Q: The target is stage III sporulation protein D from an Acholeplasmataceae bacterium: MDYDIRLRVLKAAEIFLSDKSTVRGVAKQVDCSKSTVHKDLTERLPLLNQNLFLEVRNLLEYNKSIRHIRGGEATRRKFIRERQEKAE

The starting nanobody is: QVQLQESGGGLVQAGGSLRLSCTASGRTSGTLGEGWFRQAPGKEREFVATVRWINGITDYADSVKGRFTISRDNAKNTVYLQMNSLKPEDTAVYYCAAISLLSPLGGDYEVYWGQGTQVTVSS

Predicted complex (target, then binder):
Amino acid sequence: MDYDIRLRVLKAAEIFLSDKSTVRGVAKQVDCSKSTVHKDLTERLPLLNQNLFLEVRNLLEYNKSIRHIRGGEATRRKFIRERQEKAE
Amino acid sequence: QVQLQESGGGLVQAGGSLRLSCTASGRTSGTLGEGWFRQAPGKEREFVATVRWINGITDYADSVKGRFTISRDNAKNTVYLQMNSLKPEDTAVYYCAAISLLSPLGGDYEVYWGQGTQVTVSS
Repeated sequence: MDYDIRLRVLKAAEIFLSDKSTVRGVAKQVDCSKSTVHKDLTERLPLLNQNLFLEVRNLLEYNKSIRHIRGGEATRRKFIRERQEKAE
Repeated sequence: QVQLQESGGGLVQAGGSLRLSCTASGRTSGTLGEGWFRQAPGKEREFVATVRWINGITDYADSVKGRFTISRDNAKNTVYLQMNSLKPEDTAVYYCAAISLLSPLGGDYEVYWGQGTQVTVSS
């Protein structure tokens, strides 16, 4: 793995594990696309540091679960309500 | 495989305080964080607060910021919600949630819910 890519991947992981960071937030800070940061954290990081990858993976899963709990329930209820209103 | 038991609900006057507790038992390894949600009659369940196990980072709904504080006692497997400056609109059943990995290898999670505890704030 190229030295410059290795440094970027490790920096992205450090930023992501910091306070309230998201993949979007990391992408802003390192001036990369969200898809590049996601690939760095999920595909490249395990090749560099497995323990750090496990921490990052756990945070990714936590963020995903929070989005589902907060967003999915509210969106599903709105969609059901709109169907009921149209049927009446 | 996580069981959650809430306690600490009750009746309190506006401006008062309550502390909710949520104690986890069973398979608590792999837990990533806990949270509090609430549901008033005829309304959707809404997010109140979360705490992430890694780094202890907290997040709050805008309606409770500055009044509610989530915290965790790792030795007791208990998460707390300190509710100050309570208002009648805080009246709801409060639910504790735990987010856990299904496997040590990761990839999937499960959300476990408690049965809820009633908080009623009178004017």

A: Nothing here is measured in an assay; structures and effects on binding alike are a model's predictions.

Q: With residues numbered sequentially along each chain, what does Val111→Thr in the binder's CDR3 do?

A: It scores below the starting design, which is kept. Neither has a reliable placement on the target, so contacts cannot explain the difference.

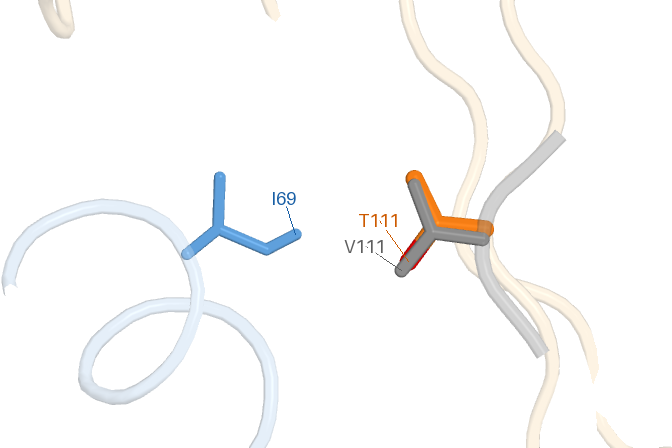
Val111→Thr beside target Ile69, with the old side chain gray, the new one orange and the target blue. Here and below, any dashes link polar atoms that lie close in one sampled model; the text goes by what most predictions agree on, which may be fewer bonds.

Q: What about Ile99→Val/Leu101→Arg/Gly106→Leu, also in CDR3?

A: Predicted affinity decreases, and the starting design stays. Again, the binding mode is too uncertain to suggest why.

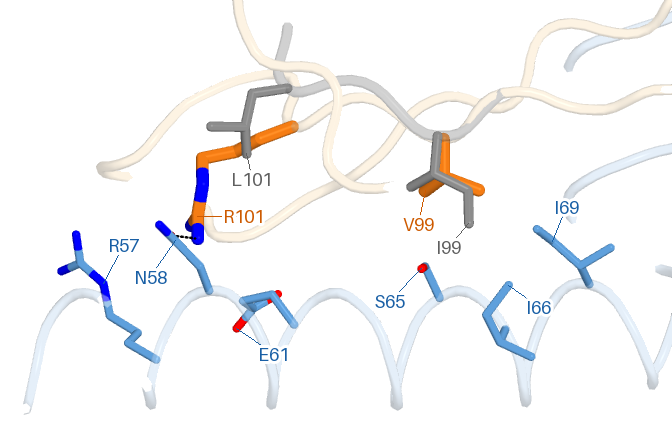
Ile99→Val/Leu101→Arg near target Arg57, Glu61 and Ser65, with the old binder overlaid on the new pose.

Q: And Tyr109→Gln alone, in the same loop?

A: This mutant scores above the start and becomes the best design so far. A defined pose emerges, in which Gln109 hydrogen-bonds to target Ser65 and the backbone of Asn58 and Tyr62, while resting against Glu61. Its flexible amide can both donate and accept hydrogen bonds, which probably helps anchor it to this helix.

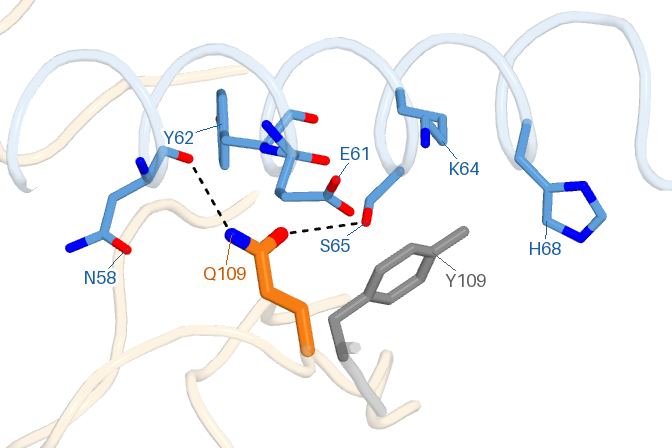
Tyr109→Gln among target Asn58, Glu61, Tyr62 and Ser65.

Q: How does Asn55→Phe/Gly106→Thr/Gln109→Phe compare with that?

A: It scores far below and is dropped. Binder Asn55, in CDR2, hydrogen-bonds to the backbone of target Leu17, and binder Gly106 grazes target Arg57 and Asn58. The mutant has no dependable pose, perhaps because phenylalanine cannot supply the hydrogen bonds of either amide.

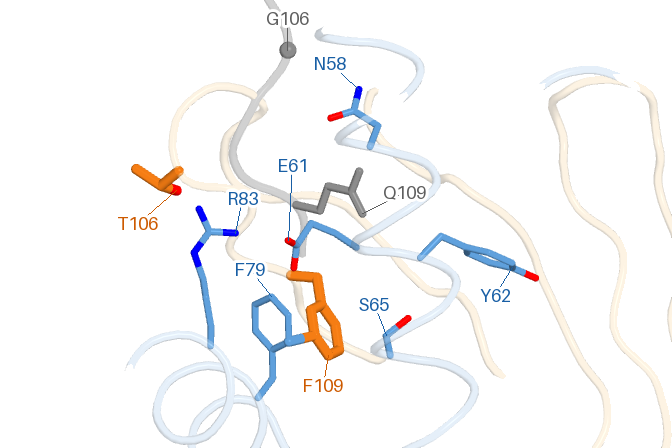
Gly106→Thr/Gln109→Phe with target Asn58, Glu61, Tyr62 and Ser65.

Q: What happens with Asn55→Lys/Gln109→Arg/Val111→Ile?

A: Predicted affinity decreases, so none is kept. The same two amides become long, positively charged side chains, and binder Val111, which lies against target Ile69, grows larger. Placement becomes uncertain, and any of the three could be responsible.

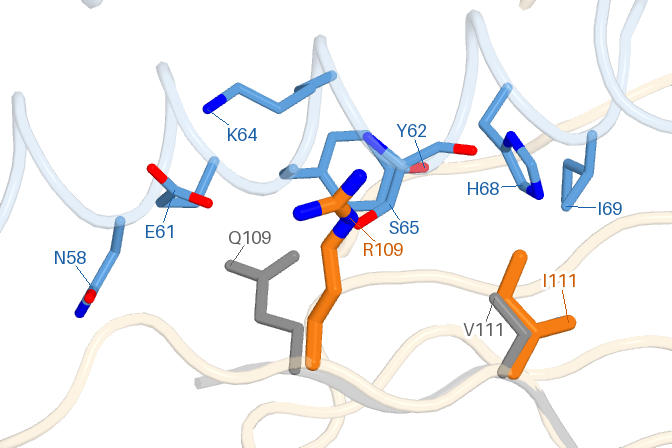
Gln109→Arg/Val111→Ile overlaid on the earlier pose, near target Glu61, Ser65 and Ile69.

Q: What about Thr31→Ser/Arg52→Ala/Gln109→Tyr?

A: Predicted affinity increases, and all three carry forward. In CDR2, Arg52 lies against target Leu59 and Tyr62; in the mutant's shifted pose, Ala52 meets that tyrosine and hydrogen-bonds to it through its own backbone. Binder Thr50 gains a hydrogen bond to the same tyrosine, while binder Leu32 and Ile54 reach target Glu61 and Glu55, respectively.

In exchange, the restored Tyr109 leans on target Ser65 without glutamine's hydrogen bonds, and binder Ile99 leaves target Tyr62, Ser65 and Ile66. Position 31 in CDR1 makes no lasting contact either way. The small alanine may let CDR2 settle closer, though its effect is not isolated.

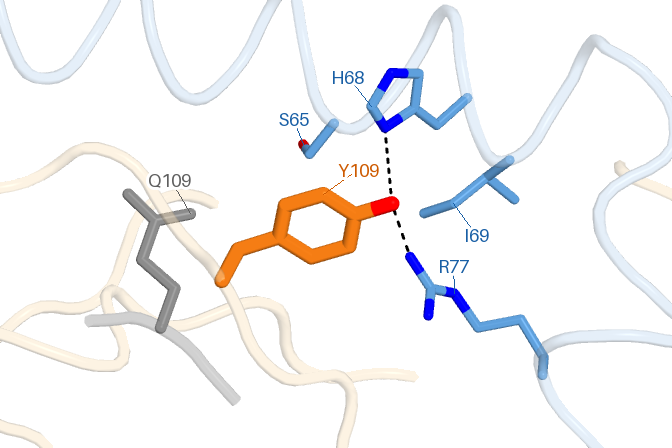
Gln109→Tyr near target Ser65, His68 and Ile69, with the old binder overlaid on the new pose.

Q: How does Ser29→Asp/Leu101→Trp/Leu105→Gln fare?

A: It scores above the best design so far and replaces it. Where Leu101 meets only target Glu61, Trp101 spans Arg57, Asn58 and Glu61, so its broad ring plausibly contributes. Binder position 105 keeps its backbone hydrogen bond to target Arg57, and position 29 has no stable contact.

Elsewhere, the backbone of binder Ser31 gains a hydrogen bond to target Asn58, and binder Ile99 and Tyr109 gain contact with target Ser65 and Glu61, respectively. Binder Gly107 loses its backbone bond to that glutamate.

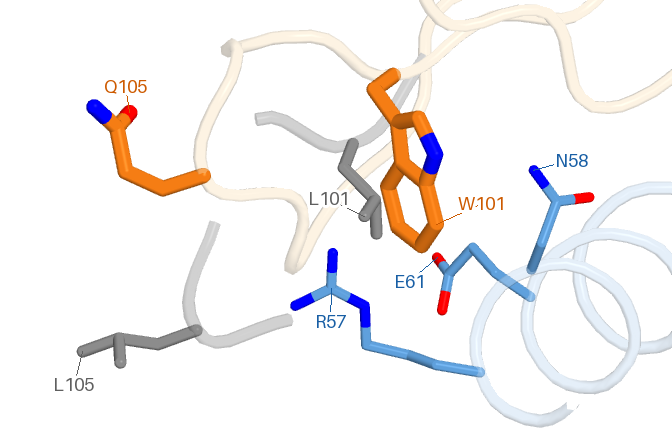
Leu101→Trp/Leu105→Gln with target Arg57, Asn58 and Glu61.

Q: And Ile99→Gln/Tyr109→Thr/Glu110→Trp?

A: Predicted affinity decreases sharply, and the mutant is discarded. Gln99 trades packing against target Ser65 and Ile69 for a hydrogen bond to that serine. Thr109 only brushes the serine, whereas Tyr109 rests on it and on target Glu61, and hydrogen-bonds to target His68.

The pose moves, bringing binder Trp110 and Phe47 onto target Ile69, among other gains, but binder Val111 and Trp113 leave it, and binder Trp101 loses target Glu61. The new contacts apparently cannot repay those losses.

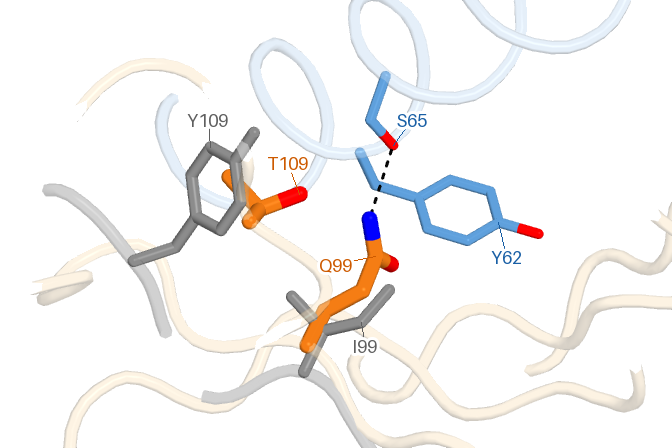
Ile99→Gln/Tyr109→Thr near target Tyr62 and Ser65, with the old binder overlaid on the new pose.

Q: What does Ala52→Phe do by itself?

A: It scores far below the best design so far, so alanine stays. Ala52 sits against target Tyr62, and with phenylalanine no reliable pose remains. In this arrangement there is probably no room for a rigid ring.

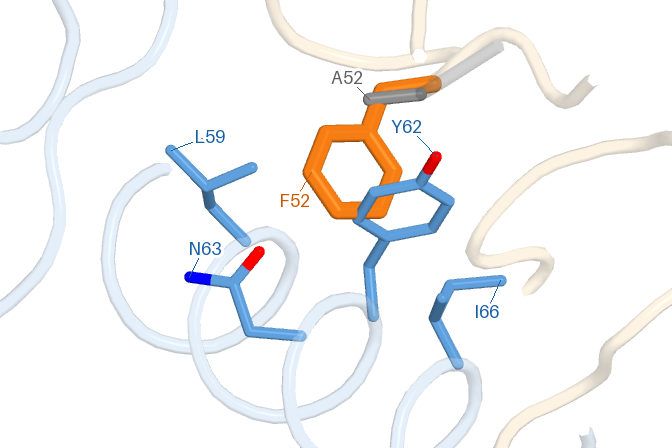
Ala52→Phe overlaid on the earlier pose, near target Leu59, Tyr62 and Ile66.

Q: What about Gly33→Arg/Asn55→Ser/Tyr109→Trp?

A: A large decrease in predicted affinity rules it out, and its placement is unresolved. Binder Gly33 just reaches target Tyr62, so arginine may crowd that ring. Ser55 may be too short for asparagine's contacts with target Leu17 and Leu59, and Trp109 may disturb the bond to target His68. These effects cannot be separated.

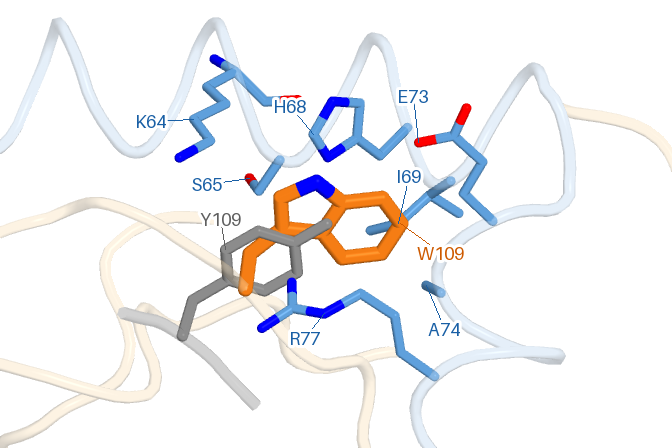
Tyr109→Trp overlaid on the earlier pose, near target Ser65, His68 and Ile69.

Q: How does Leu32→Trp/Ile57→His/Trp101→Gln do?

A: It also scores far below and is set aside. All three binder positions lie at the interface: Leu32 against target Asn58, Glu61 and Tyr62, Ile57 against target Asp19 and Lys20, and Trp101 across target Arg57, Asn58 and Glu61. No trustworthy pose survives, possibly because of added bulk at 32 or lost surface at 101.

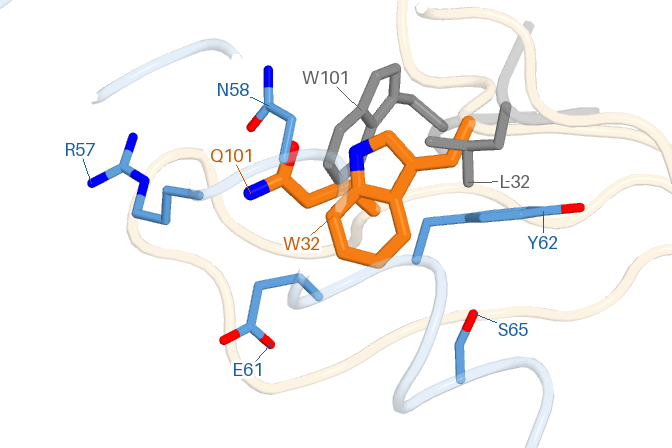
Leu32→Trp/Trp101→Gln with target Arg57, Asn58, Glu61 and Tyr62.

Q: And Ala52→Tyr?

A: Predicted affinity decreases steeply, and alanine is retained. Its contact with target Tyr62 gives way to an uncertain pose, as with phenylalanine, strengthening the inference that an aromatic ring does not fit here.

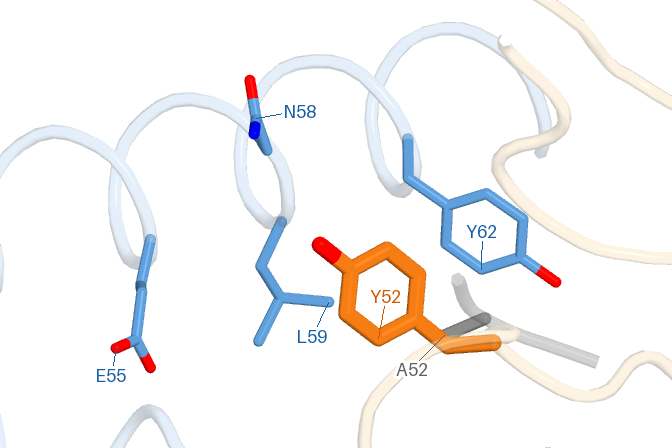
Ala52→Tyr with target Glu55, Asn58, Leu59 and Tyr62.

Q: What comes of Leu32→Ile/Leu102→Ala/Gln105→Leu?

A: Predicted affinity increases, making this the best design so far. Ile32 keeps target Glu61 and Tyr62 but gives up Asn58. Leu105 merely skims target Arg57, losing the backbone hydrogen bond, and position 102 has no persistent contact before or after. Binder Thr50 gains packing against target Tyr62, which may reflect a snugger fit, but the contacts do not clearly explain the gain.

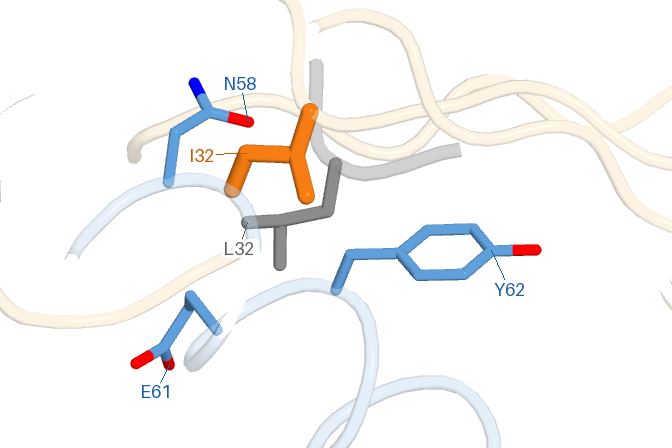
Leu32→Ile with target Asn58, Glu61 and Tyr62.

Q: What about Ser100→Asn/Gly107→Ser/Glu110→Lys?

A: It scores about level with the best design so far and is not adopted. Of these CDR3 residues, only Gly107 even grazes the target, at Glu61, and none of the replacements holds a contact. Even the charge reversal seems tolerated.

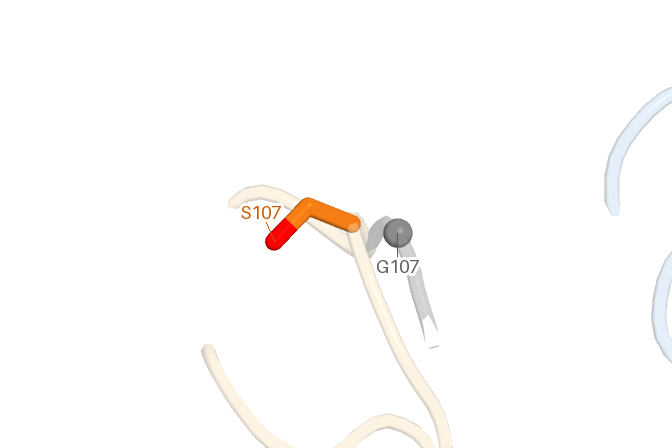
Gly107→Ser with the old binder overlaid on the new pose and no target residue close enough to draw.

Q: And Ile32→Asn/Ala52→Ser/Leu105→Ile?

A: This mutant scores far below and is rejected. It cannot be placed with confidence. Binder Ile32 and Ala52 both touch target Tyr62, so making them polar may spoil a nonpolar seat for its ring. Leu105 has only a glancing contact with target Arg57, though its substitution could contribute too.

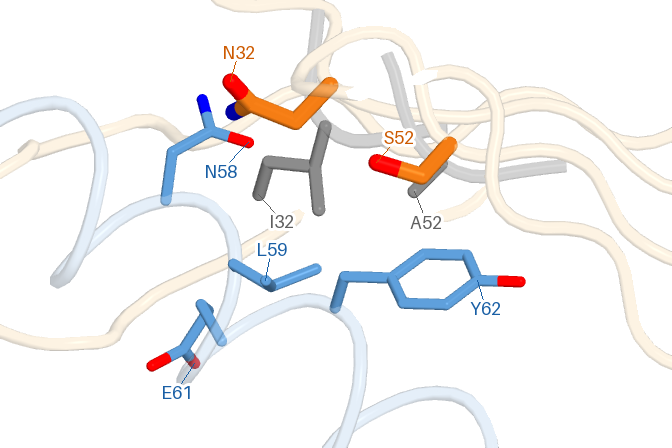
Ile32→Asn/Ala52→Ser overlaid on the earlier pose, near target Leu59, Glu61 and Tyr62.

Q: How does Asn55→Tyr/Ile99→Pro/Gly106→Ala turn out?

A: Predicted affinity decreases greatly, and nothing carries forward. With no clear pose, the causes are conjecture. Tyr55 may break the bond to target Leu17, while Pro99 may distort CDR3 where isoleucine meets target Ser65 and Ile69. Ala106 could also stiffen the loop near target Arg57.

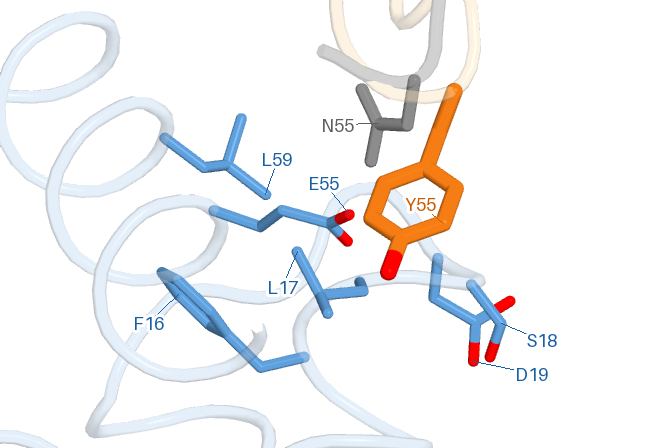
Asn55→Tyr overlaid on the earlier pose, near target Leu17, Asp19 and Leu59.

Q: What does Gly30→Asn/Glu34→Met/Glu110→Lys do?

A: Predicted affinity is essentially unchanged, so the best design so far stands. Neither the two CDR1 positions nor position 110 engages the target consistently, before or after, which probably explains it.

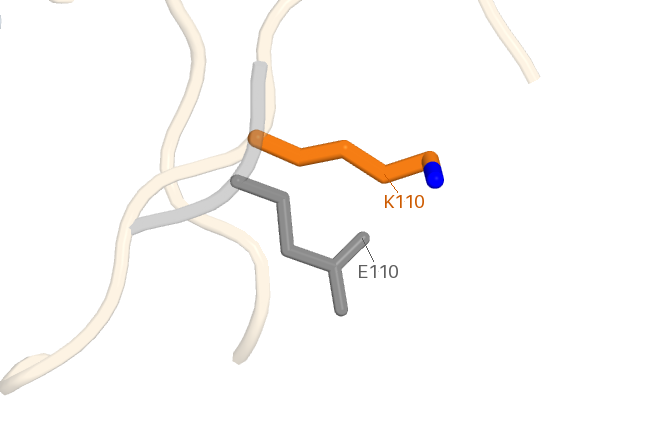
Glu110→Lys, with no target residue near enough to show.

Q: And Gly30→Asn/Trp53→Gln/Glu110→Lys?

A: It scores about the same and is not kept. Position 53 in CDR2 lightly touches target Asn58 as either residue, and the other two remain unengaged. This tryptophan appears to add little.

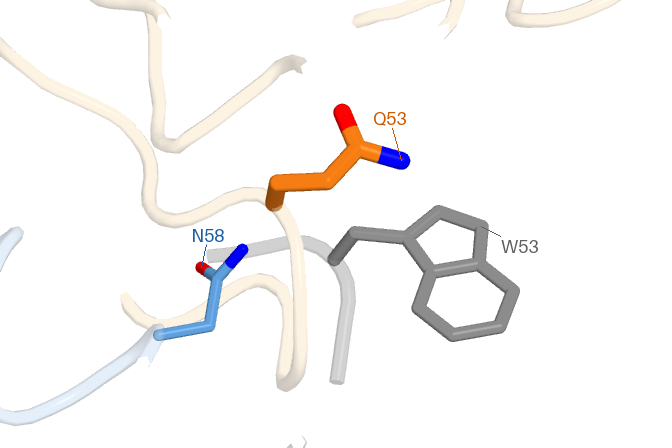
Trp53→Gln beside target Asn58.

Q: Which design is best overall?

A: The Leu32→Ile/Leu102→Ala/Gln105→Leu mutant, which scores far above the start, with moderate confidence in its predicted interface. Its net changes are Ser29→Asp/Thr31→Ser/Leu32→Ile/Arg52→Ala/Leu101→Trp/Leu102→Ala, since positions 105 and 109 return to their starting residues.

Its sequence is: QVQLQESGGGLVQAGGSLRLSCTASGRTDGSIGEGWFRQAPGKEREFVATVAWINGITDYADSVKGRFTISRDNAKNTVYLQMNSLKPEDTAVYYCAAISWASPLGGDYEVYWGQGTQVTVSS

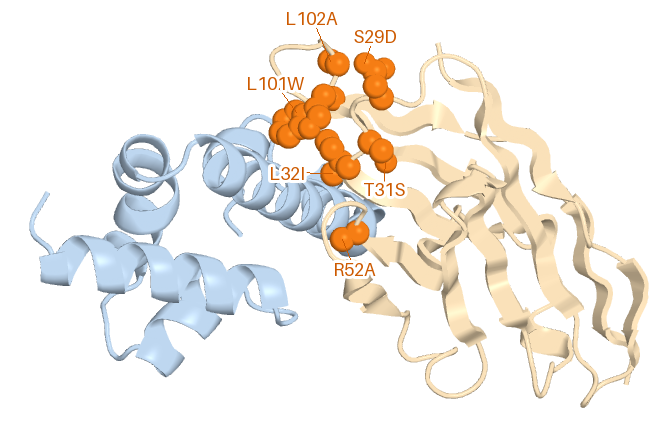
The whole final complex, with the target pale blue, the binder pale orange and side chains that differ from the start as orange spheres.

Q: What does this target want from a binder?

A: The predictions favor a compact, largely nonpolar seat for target Tyr62, made of binder Ile32, a small Ala52 and a hydrogen-bonding Thr50. They also favor broad aromatics, binder Trp101 and Tyr109, along the target helix from Arg57 to Ser65, and hydrophobic binder Phe37, Ile99 and Val111 around target Ile69. Polar links complete the modelled interface: binder Asn55 to the backbone of target Leu17, the backbone of binder Ser31 to target Asn58, and a salt bridge from binder Asp59 to target Arg70.

The clearest thing to avoid is an aromatic ring at binder position 52. Less certainly, since the substitutions come in groups, the predictions disfavor making binder positions 32 and 52 polar, replacing Asn55, or stripping CDR3 of its large contact residues. Binder positions 30, 34, 53, 100 and 107, and lysine at 110, look tolerant of the changes tried but offer no predicted gain.